# Design review: an antibody Fv against diphthamide biosynthesis protein 3

The starting design is an antibody Fv, with a heavy chain (HC) and a light chain (LC), set against diphthamide biosynthesis protein 3.

Target sequence: MSDDEGISIYDEVEIEDMTFDEAMGVYQFPCPCGDKFQITLEDLLDEQDIAVCPSCSLMIRVIFDLDDLPKPPTSGASGGQVPITA

Starting design: VH: EVQLVESGGGLVKPGGSLRLSCAASGFTFEDYSFSWVRQTPEKRLEWVATILNKEDVTYFPDSVQGRFTISRDNAKNSLYLQMNSLRAEDTAVYYCARINFEKKSMSLDSWGQGTTVTVSS VL: DIVMTQTPLSLSVTPGQPASISCKSSQSLLNSNGNNFLNWYLQKPGQSPQLLIYLASNRASGVPDRFSGSGSGTDFTLKISRVEAEDVGVYYCLQTVNKNLTFGGGTKVEIK

Computed backbone of the complex, before any changes:
Amino acid sequence: MSDDEGISIYDEVEIEDMTFDEAMGVYQFPCPCGDKFQITLEDLLDEQDIAVCPSCSLMIRVIFDLDDLPKPPTSGASGGQVPITA
Amino acid sequence: EVQLVESGGGLVKPGGSLRLSCAASGFTFEDYSFSWVRQTPEKRLEWVATILNKEDVTYFPDSVQGRFTISRDNAKNSLYLQMNSLRAEDTAVYYCARINFEKKSMSLDSWGQGTTVTVSS
Amino acid sequence: DIVMTQTPLSLSVTPGQPASISCKSSQSLLNSNGNNFLNWYLQKPGQSPQLLIYLASNRASGVPDRFSGSGSGTDFTLKISRVEAEDVGVYYCLQTVNKNLTFGGGTKVEIK
């Protein structure tokens, strides 16, 4: 028997039906408990596909293609550009 | 007190339509998700629809998908089930039920008294 | 869909005697935090279903302590330690672990 037999998935959700929160870097989908399932873009890029509700711990599987995900910035340390003064 | 009251049931011919209503009181309606559950003449309980409290997410079993729709009006504290293309096997008592989230449960904790739908020639 | 199988289909019980009802699921009802999303309902004659047990083992408000629920994963049991006349009706289990809610077939409890 698979190790997954102990854990059930509430729903399977296409990523196109989820909402991306740019400030938090997470995809979200409504949970019946009134909170939202969450998964980070970083986790999706690392091929994780389980979003968890932080309030009730129900889980959904996110259906996505890696090629359709936003790419992370290649330079994450840049604070901005220095203005050029005349 | 929590109260749910269904209405709109009746006798209808196959292929017909009915709209069921569920009036709620005694709690903050917009904070809750709801399901419709029907009880067949054989006393089996069958889930037929769910609507979440956010973003109008809905779910249906394959047996009614495409024929039934569920909606809510938070201003009127009311839940609706639109049933189209009715069949004899849709004959049942229809209940609305509130989904309870307290203590991380996912239970149908409050049910109405039911409204009877009979689909017959 | 998760299939919920209840046994027995009916019980005829002498008042004051214990009763035990089984509910088995085709898939686990356990979530990652160890909660089992299994509920028990009683439908008394002429009434709508009422919640008895949630999360497999917790009694709903107002439910007497002669009712107890147990089990985990796929095997669940409802026990009534001493059946009383008001316990007559049909008992149903319900899984709520996924969006496709499914009920057991029911167990009718009668007094003989």

Numbering runs sequentially along each chain, with no antibody scheme. Every structure and every verdict on binding here comes from computation, not experiment.

The LC lies along the target's N-terminal loop: LC S28 hydrogen-bonds to target S8, LC V97 rests on the same serine, and LC K99 pairs its backbone with target Y10. CDR-L1 also reaches target S57, L58 and M59. The HC covers the target's F29 to G34 stretch, with HC L52, V57, F101 and M106 supplying nonpolar surface and HC S33 bonding to the backbone of target P32. HC Y59 hydrogen-bonds to target D11, and HC E55 forms a salt bridge with target K36.

Each variant is compared with the working design, the best one so far.

## 1. LC V97Y

LC V97Y is computed to be unfavorable. The CDR-L3 valine sits against target S8, whereas the tyrosine variant cannot be placed reliably on the target. A large ring may crowd this loop. Valine stays.

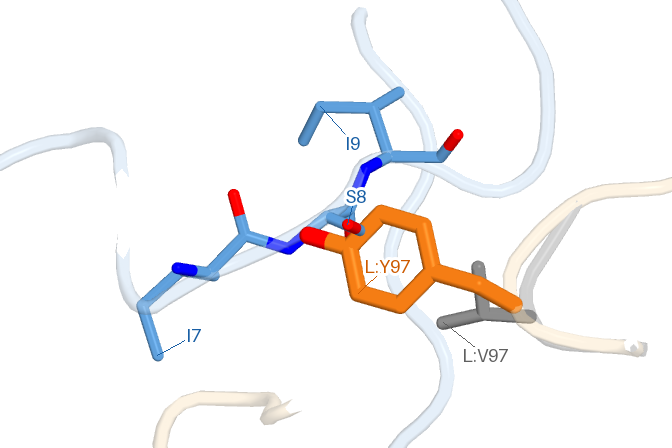
LC V97Y overlaid on the earlier pose near target I7, S8 and I9, with the old side chain gray, the new one orange and target residues blue. Throughout, dashed lines are the polar contacts of just the one model drawn; only those that persist from model to model count as bonds in the text.

## 2. HC E55G and LC S28I

The pairing of HC E55G with LC S28I is predicted to stabilize the complex. Glycine in CDR-H2 gives up the salt bridge to target K36 and the contact with P30, while HC K54 leaves target G34. LC I28 keeps the serine's contact with target G6 and its backbone hydrogen bond to S8. The salt bridge appears dispensable, but the contacts do not explain the gain. Both substitutions enter the working design.

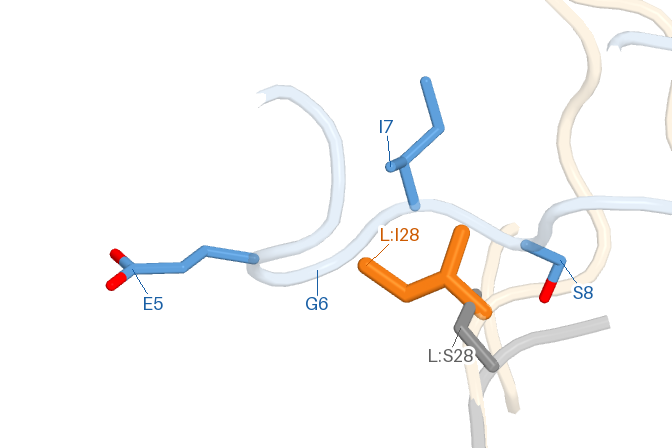
LC S28I beside target E5, G6, I7 and S8.

## 3. HC Y59K and LC T96Y

With HC Y59K and LC T96Y, the modelled interface deteriorates sharply, leaving no dependable binding geometry. The CDR-H2 tyrosine offers a ring to target Y10 and a hydrogen bond to D11; LC T96 only grazes target Y10 and L58. Losing one ring or accommodating the other could be responsible. Neither change is kept.

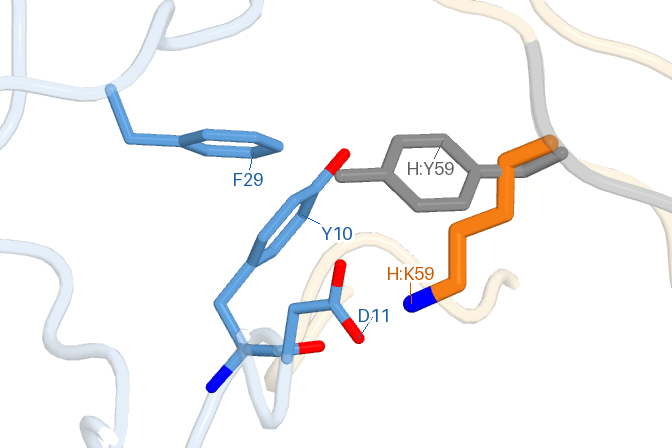
HC Y59K superposed on the earlier pose, with target Y10, D11 and F29.

## 4. LC F37Y and LC V97F

Combining LC F37Y and V97F is predicted to be strongly deleterious, and the variant's placement is uncertain. One change adds a hydroxyl to a ring that lies against hydrophobic target L58. The other again puts an aromatic beside target S8, consistent with crowding. Both are dropped.

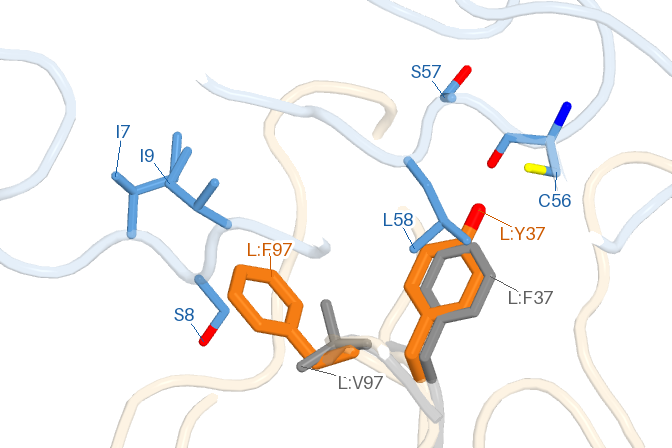
LC V97F and F37Y overlaid on the earlier pose, near target S8, S57 and L58.

## 5. HC S105R

HC S105R is computed to be highly unfavorable. This CDR-H3 serine has no persistent target contact, yet with arginine no trustworthy complex emerges. Contacts cannot account for this, though the larger residue might disturb the loop's shape. Serine remains.

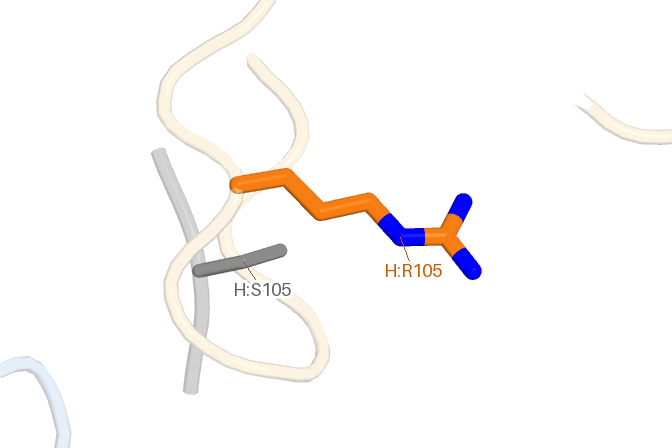
HC S105R, with no target residue near enough to draw.

## 6. HC K104F

HC K104F is predicted to destabilize the complex severely. The lysine at the end of CDR-H3 lightly brushes target S55 and C56; the phenylalanine variant has no reliable pose. A flexible, positive side chain may suit this loop of an acidic target better than a rigid ring. Lysine is retained.

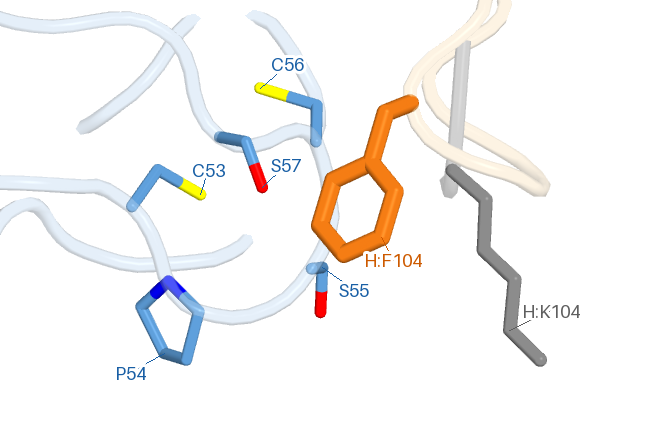
HC K104F laid onto the earlier pose beside target C53 through S57.

## 7. HC Y59H, HC N100L and LC I28F

Together, HC Y59H, HC N100L and LC I28F are computed to be very unfavorable, with no credible docked arrangement. Histidine shortens the side chain that reaches target D11, phenylalanine adds bulk near target G6, and leucine replaces a CDR-H3 asparagine without lasting target contact. The cause cannot be isolated, and all are discarded.

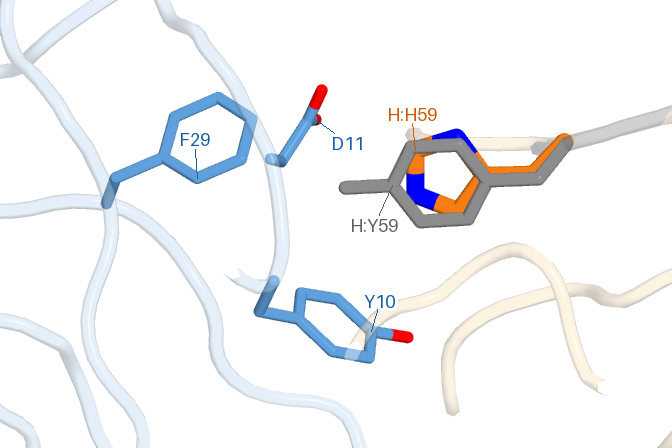
HC Y59H overlaid on the earlier pose, with target Y10, D11 and F29.

## 8. LC S32I

The modelled interface improves with LC S32I. In the working design, this CDR-L1 serine touches target M59 and hydrogen-bonds to the backbone of S57. Isoleucine gives up the bond but keeps M59, plausibly a better match for methionine's nonpolar side chain. Meanwhile HC F101 gains target L58, and HC M106 moves from target P32 and L58 to Y10. The substitution is carried forward.

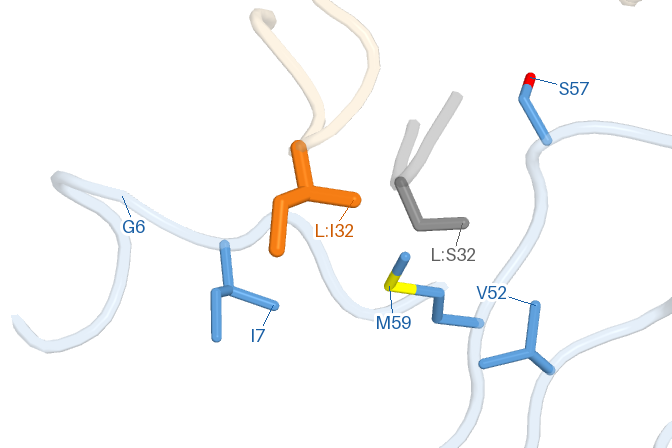
LC S32I among target G6, I7, V52, S57 and M59.

## 9. LC N31D

LC N31D is predicted to be deleterious. The asparagine skims target S8, and the aspartate instead skims S57. Nearby, LC L30 switches to a backbone-to-backbone bond with target S8, and LC I32 gains target I7. These shifts do not explain the loss; added negative charge near an acidic target might. Asparagine stays.

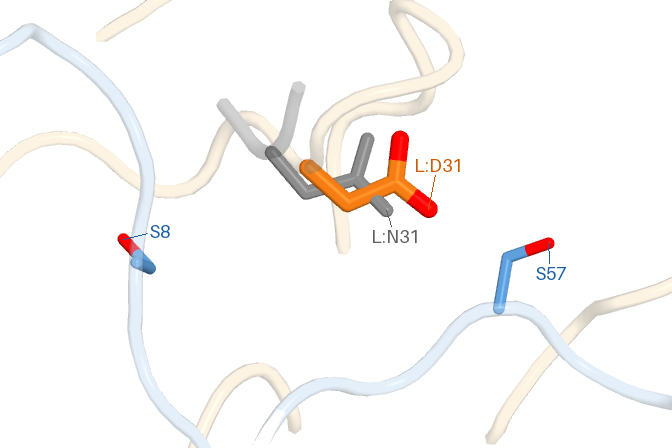
LC N31D with target S8 and S57.

## 10. HC F101Y

HC F101Y is predicted to destabilize the complex. The CDR-H3 phenylalanine spans target P32, C33, C56 and L58, but tyrosine holds only C33, with HC M106 leaving target Y10 to cover part of the vacated surface. The hydroxyl probably fits poorly in this largely nonpolar patch. The working design is unchanged.

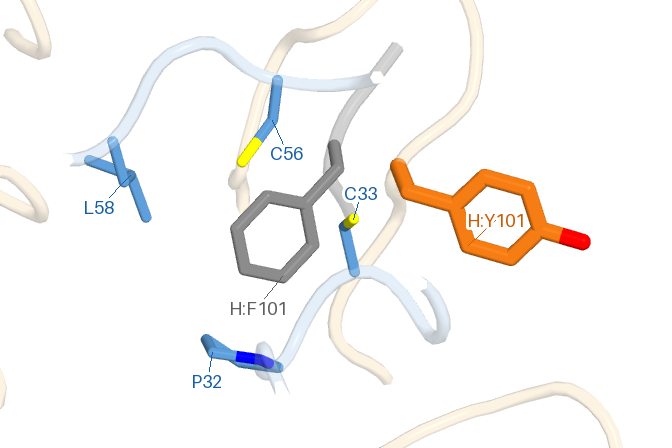
HC F101Y facing target P32, C33, C56 and L58.

## 11. HC L52S and HC F101V

HC L52S with F101V is predicted to be roughly neutral. Serine loses the leucine's contacts with target P30, C31 and P32, and valine reaches only C33. However, HC I99 takes up target P32 and HC K104 settles against target S55 and C56, which may compensate. Tyrosine's penalty at HC 101 may therefore reflect more than lost contacts. The pair is not adopted.

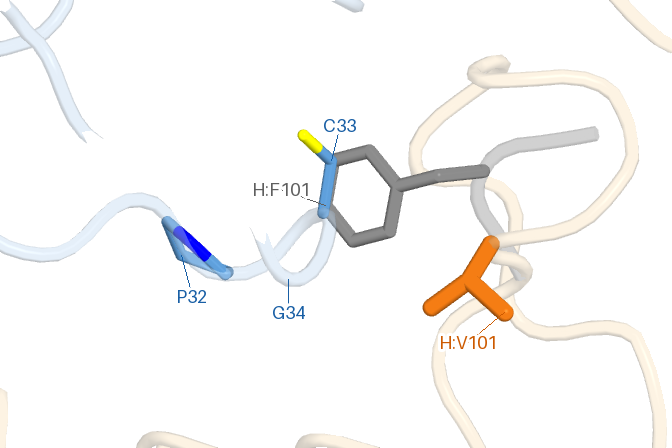
HC F101V near target P32, C33 and G34, with the old binder laid onto the new pose.

## 12. HC Y59N and LC I32F

When HC Y59N accompanies LC I32F, the modelled interface deteriorates. Asparagine keeps none of the tyrosine's hold on target Y10 and D11, and HC S33 no longer rests against target P32. LC F32 still meets target M59. The missing tyrosine is the likelier cause, although it is not tested alone. Both are left out.

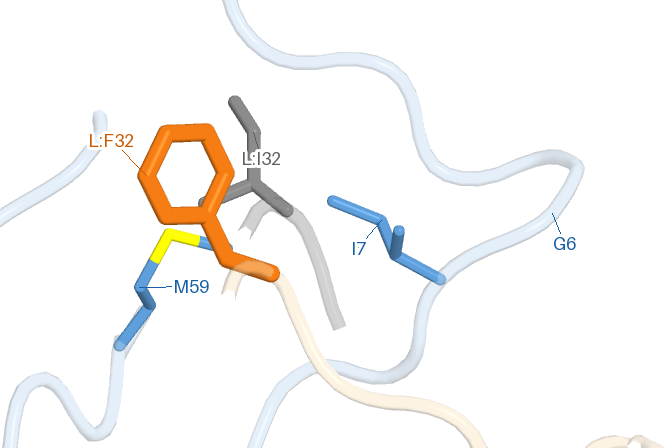
LC I32F beside target G6, I7 and M59.

## 13. LC N31D and LC K99R

LC N31D plus K99R is computed to be unfavorable. Arginine in CDR-L3 reproduces the lysine's backbone pairing with target Y10 and its salt bridge to D11, while the aspartate only grazes target I7. Since N31D is already unfavorable alone, it could account for the result. Neither is kept.

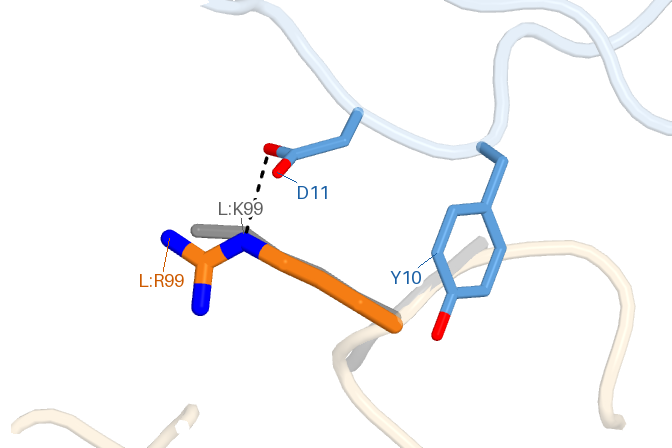
LC K99R with target Y10 and D11.

## 14. LC N31Q, LC V97L and LC N98M

The set LC N31Q, V97L and N98M is predicted to destabilize the complex greatly. Glutamine brushes target S8 and S57 to M59, leucine still rests on S8, and methionine meets Y10 more weakly than asparagine does. HC F101 also loses target P32 and L58, suggesting that the longer side chains shift the whole Fv. The set is rejected.

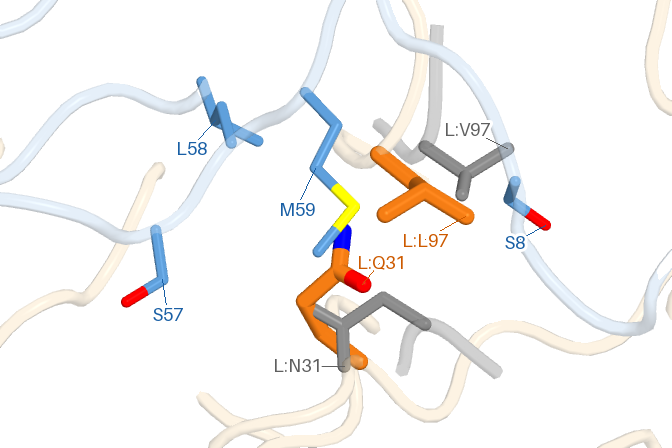
LC V97L and N31Q near target S8, S57, L58 and M59.

## 15. HC N53T, LC L30V and LC V97S

HC N53T, LC L30V and LC V97S are jointly predicted to be beneficial. LC V30 keeps the leucine's hydrogen bond to target S8 and adds a backbone-to-backbone one. LC S97 trades firm contact with S8 for light contact along target S8 to Y10. HC T53 skims target P32 as well as G34, and HC K104 gains target C56. Smaller LC side chains may let the target loop settle closer, though no single change can be credited. All three join the working design.

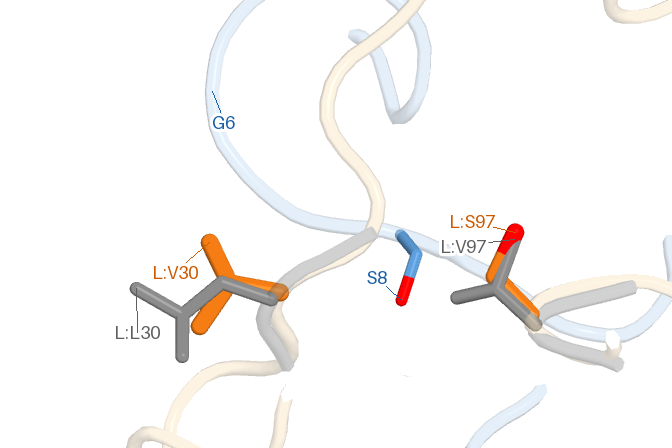
LC L30V and V97S beside target G6 and S8.

## 16. HC D31S, HC F101Y and LC L29F

The combination of HC D31S, HC F101Y and LC L29F is computed to be unfavorable. Serine loses a faint contact with target C33, and LC F29 only skims target G6 and S8. Tyrosine again holds just C33, echoing its behavior alone. HC K104 loses its hydrogen bonds to target S55 and S57, and HC K54 approaches the like-charged target K36. None is retained.

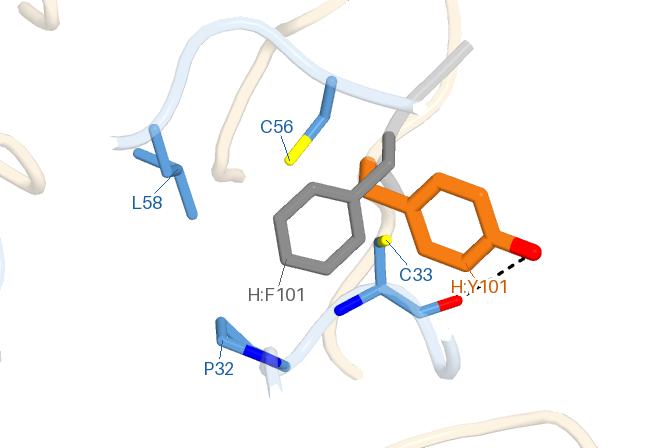
HC F101Y with target P32, C33, C56 and L58.

## The final design

Variant 15 is the best overall, carrying HC N53T and E55G with LC S28I, L30V, S32I and V97S. It is computed to be far more favorable than the start, with moderate confidence in the modelled interface.

Final sequences: VH: EVQLVESGGGLVKPGGSLRLSCAASGFTFEDYSFSWVRQTPEKRLEWVATILTKGDVTYFPDSVQGRFTISRDNAKNSLYLQMNSLRAEDTAVYYCARINFEKKSMSLDSWGQGTTVTVSS VL: DIVMTQTPLSLSVTPGQPASISCKSSQILVNINGNNFLNWYLQKPGQSPQLLIYLASNRASGVPDRFSGSGSGTDFTLKISRVEAEDVGVYYCLQTSNKNLTFGGGTKVEIK

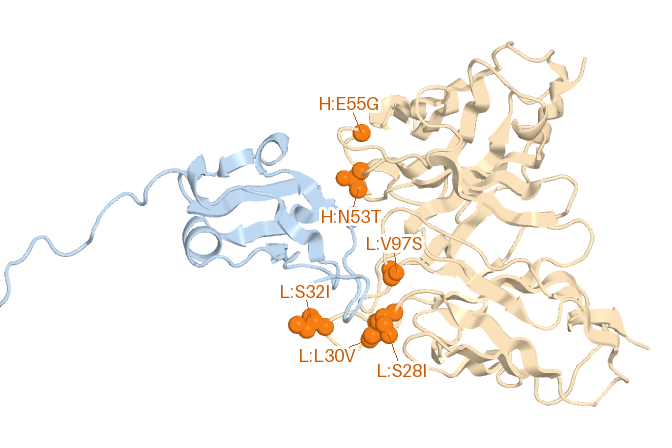
The final complex, with the target pale blue, the binder pale orange and side chains that differ from the start as orange spheres.

## What this target wants

Along the target's N-terminal loop, the predictions favor backbone hydrogen bonds, from LC 30 to target S8 and from LC 99 to target Y10, with a small residue at LC 97. They also favor keeping HC Y59 against target Y10 and D11, although every replacement comes with other changes.

On the target's prolines and its C56 to M59 stretch, the favored surface is nonpolar: LC I32 on target M59, LC F37 on L58, HC L52 and V57 around P30, and HC F101 across P32, C33, C56 and L58. Shrinking HC 52 and 101 together is tolerated. Polar anchors complete the modelled site, with HC S33 bonding to the backbone of target P32, HC K104 to target S55 and S57, and LC N31 to target S57. The salt bridge to target K36 appears optional.

The predictions argue against aromatics at LC 97, aspartate at LC 31, tyrosine at HC 101, phenylalanine at HC 104 and arginine at HC 105.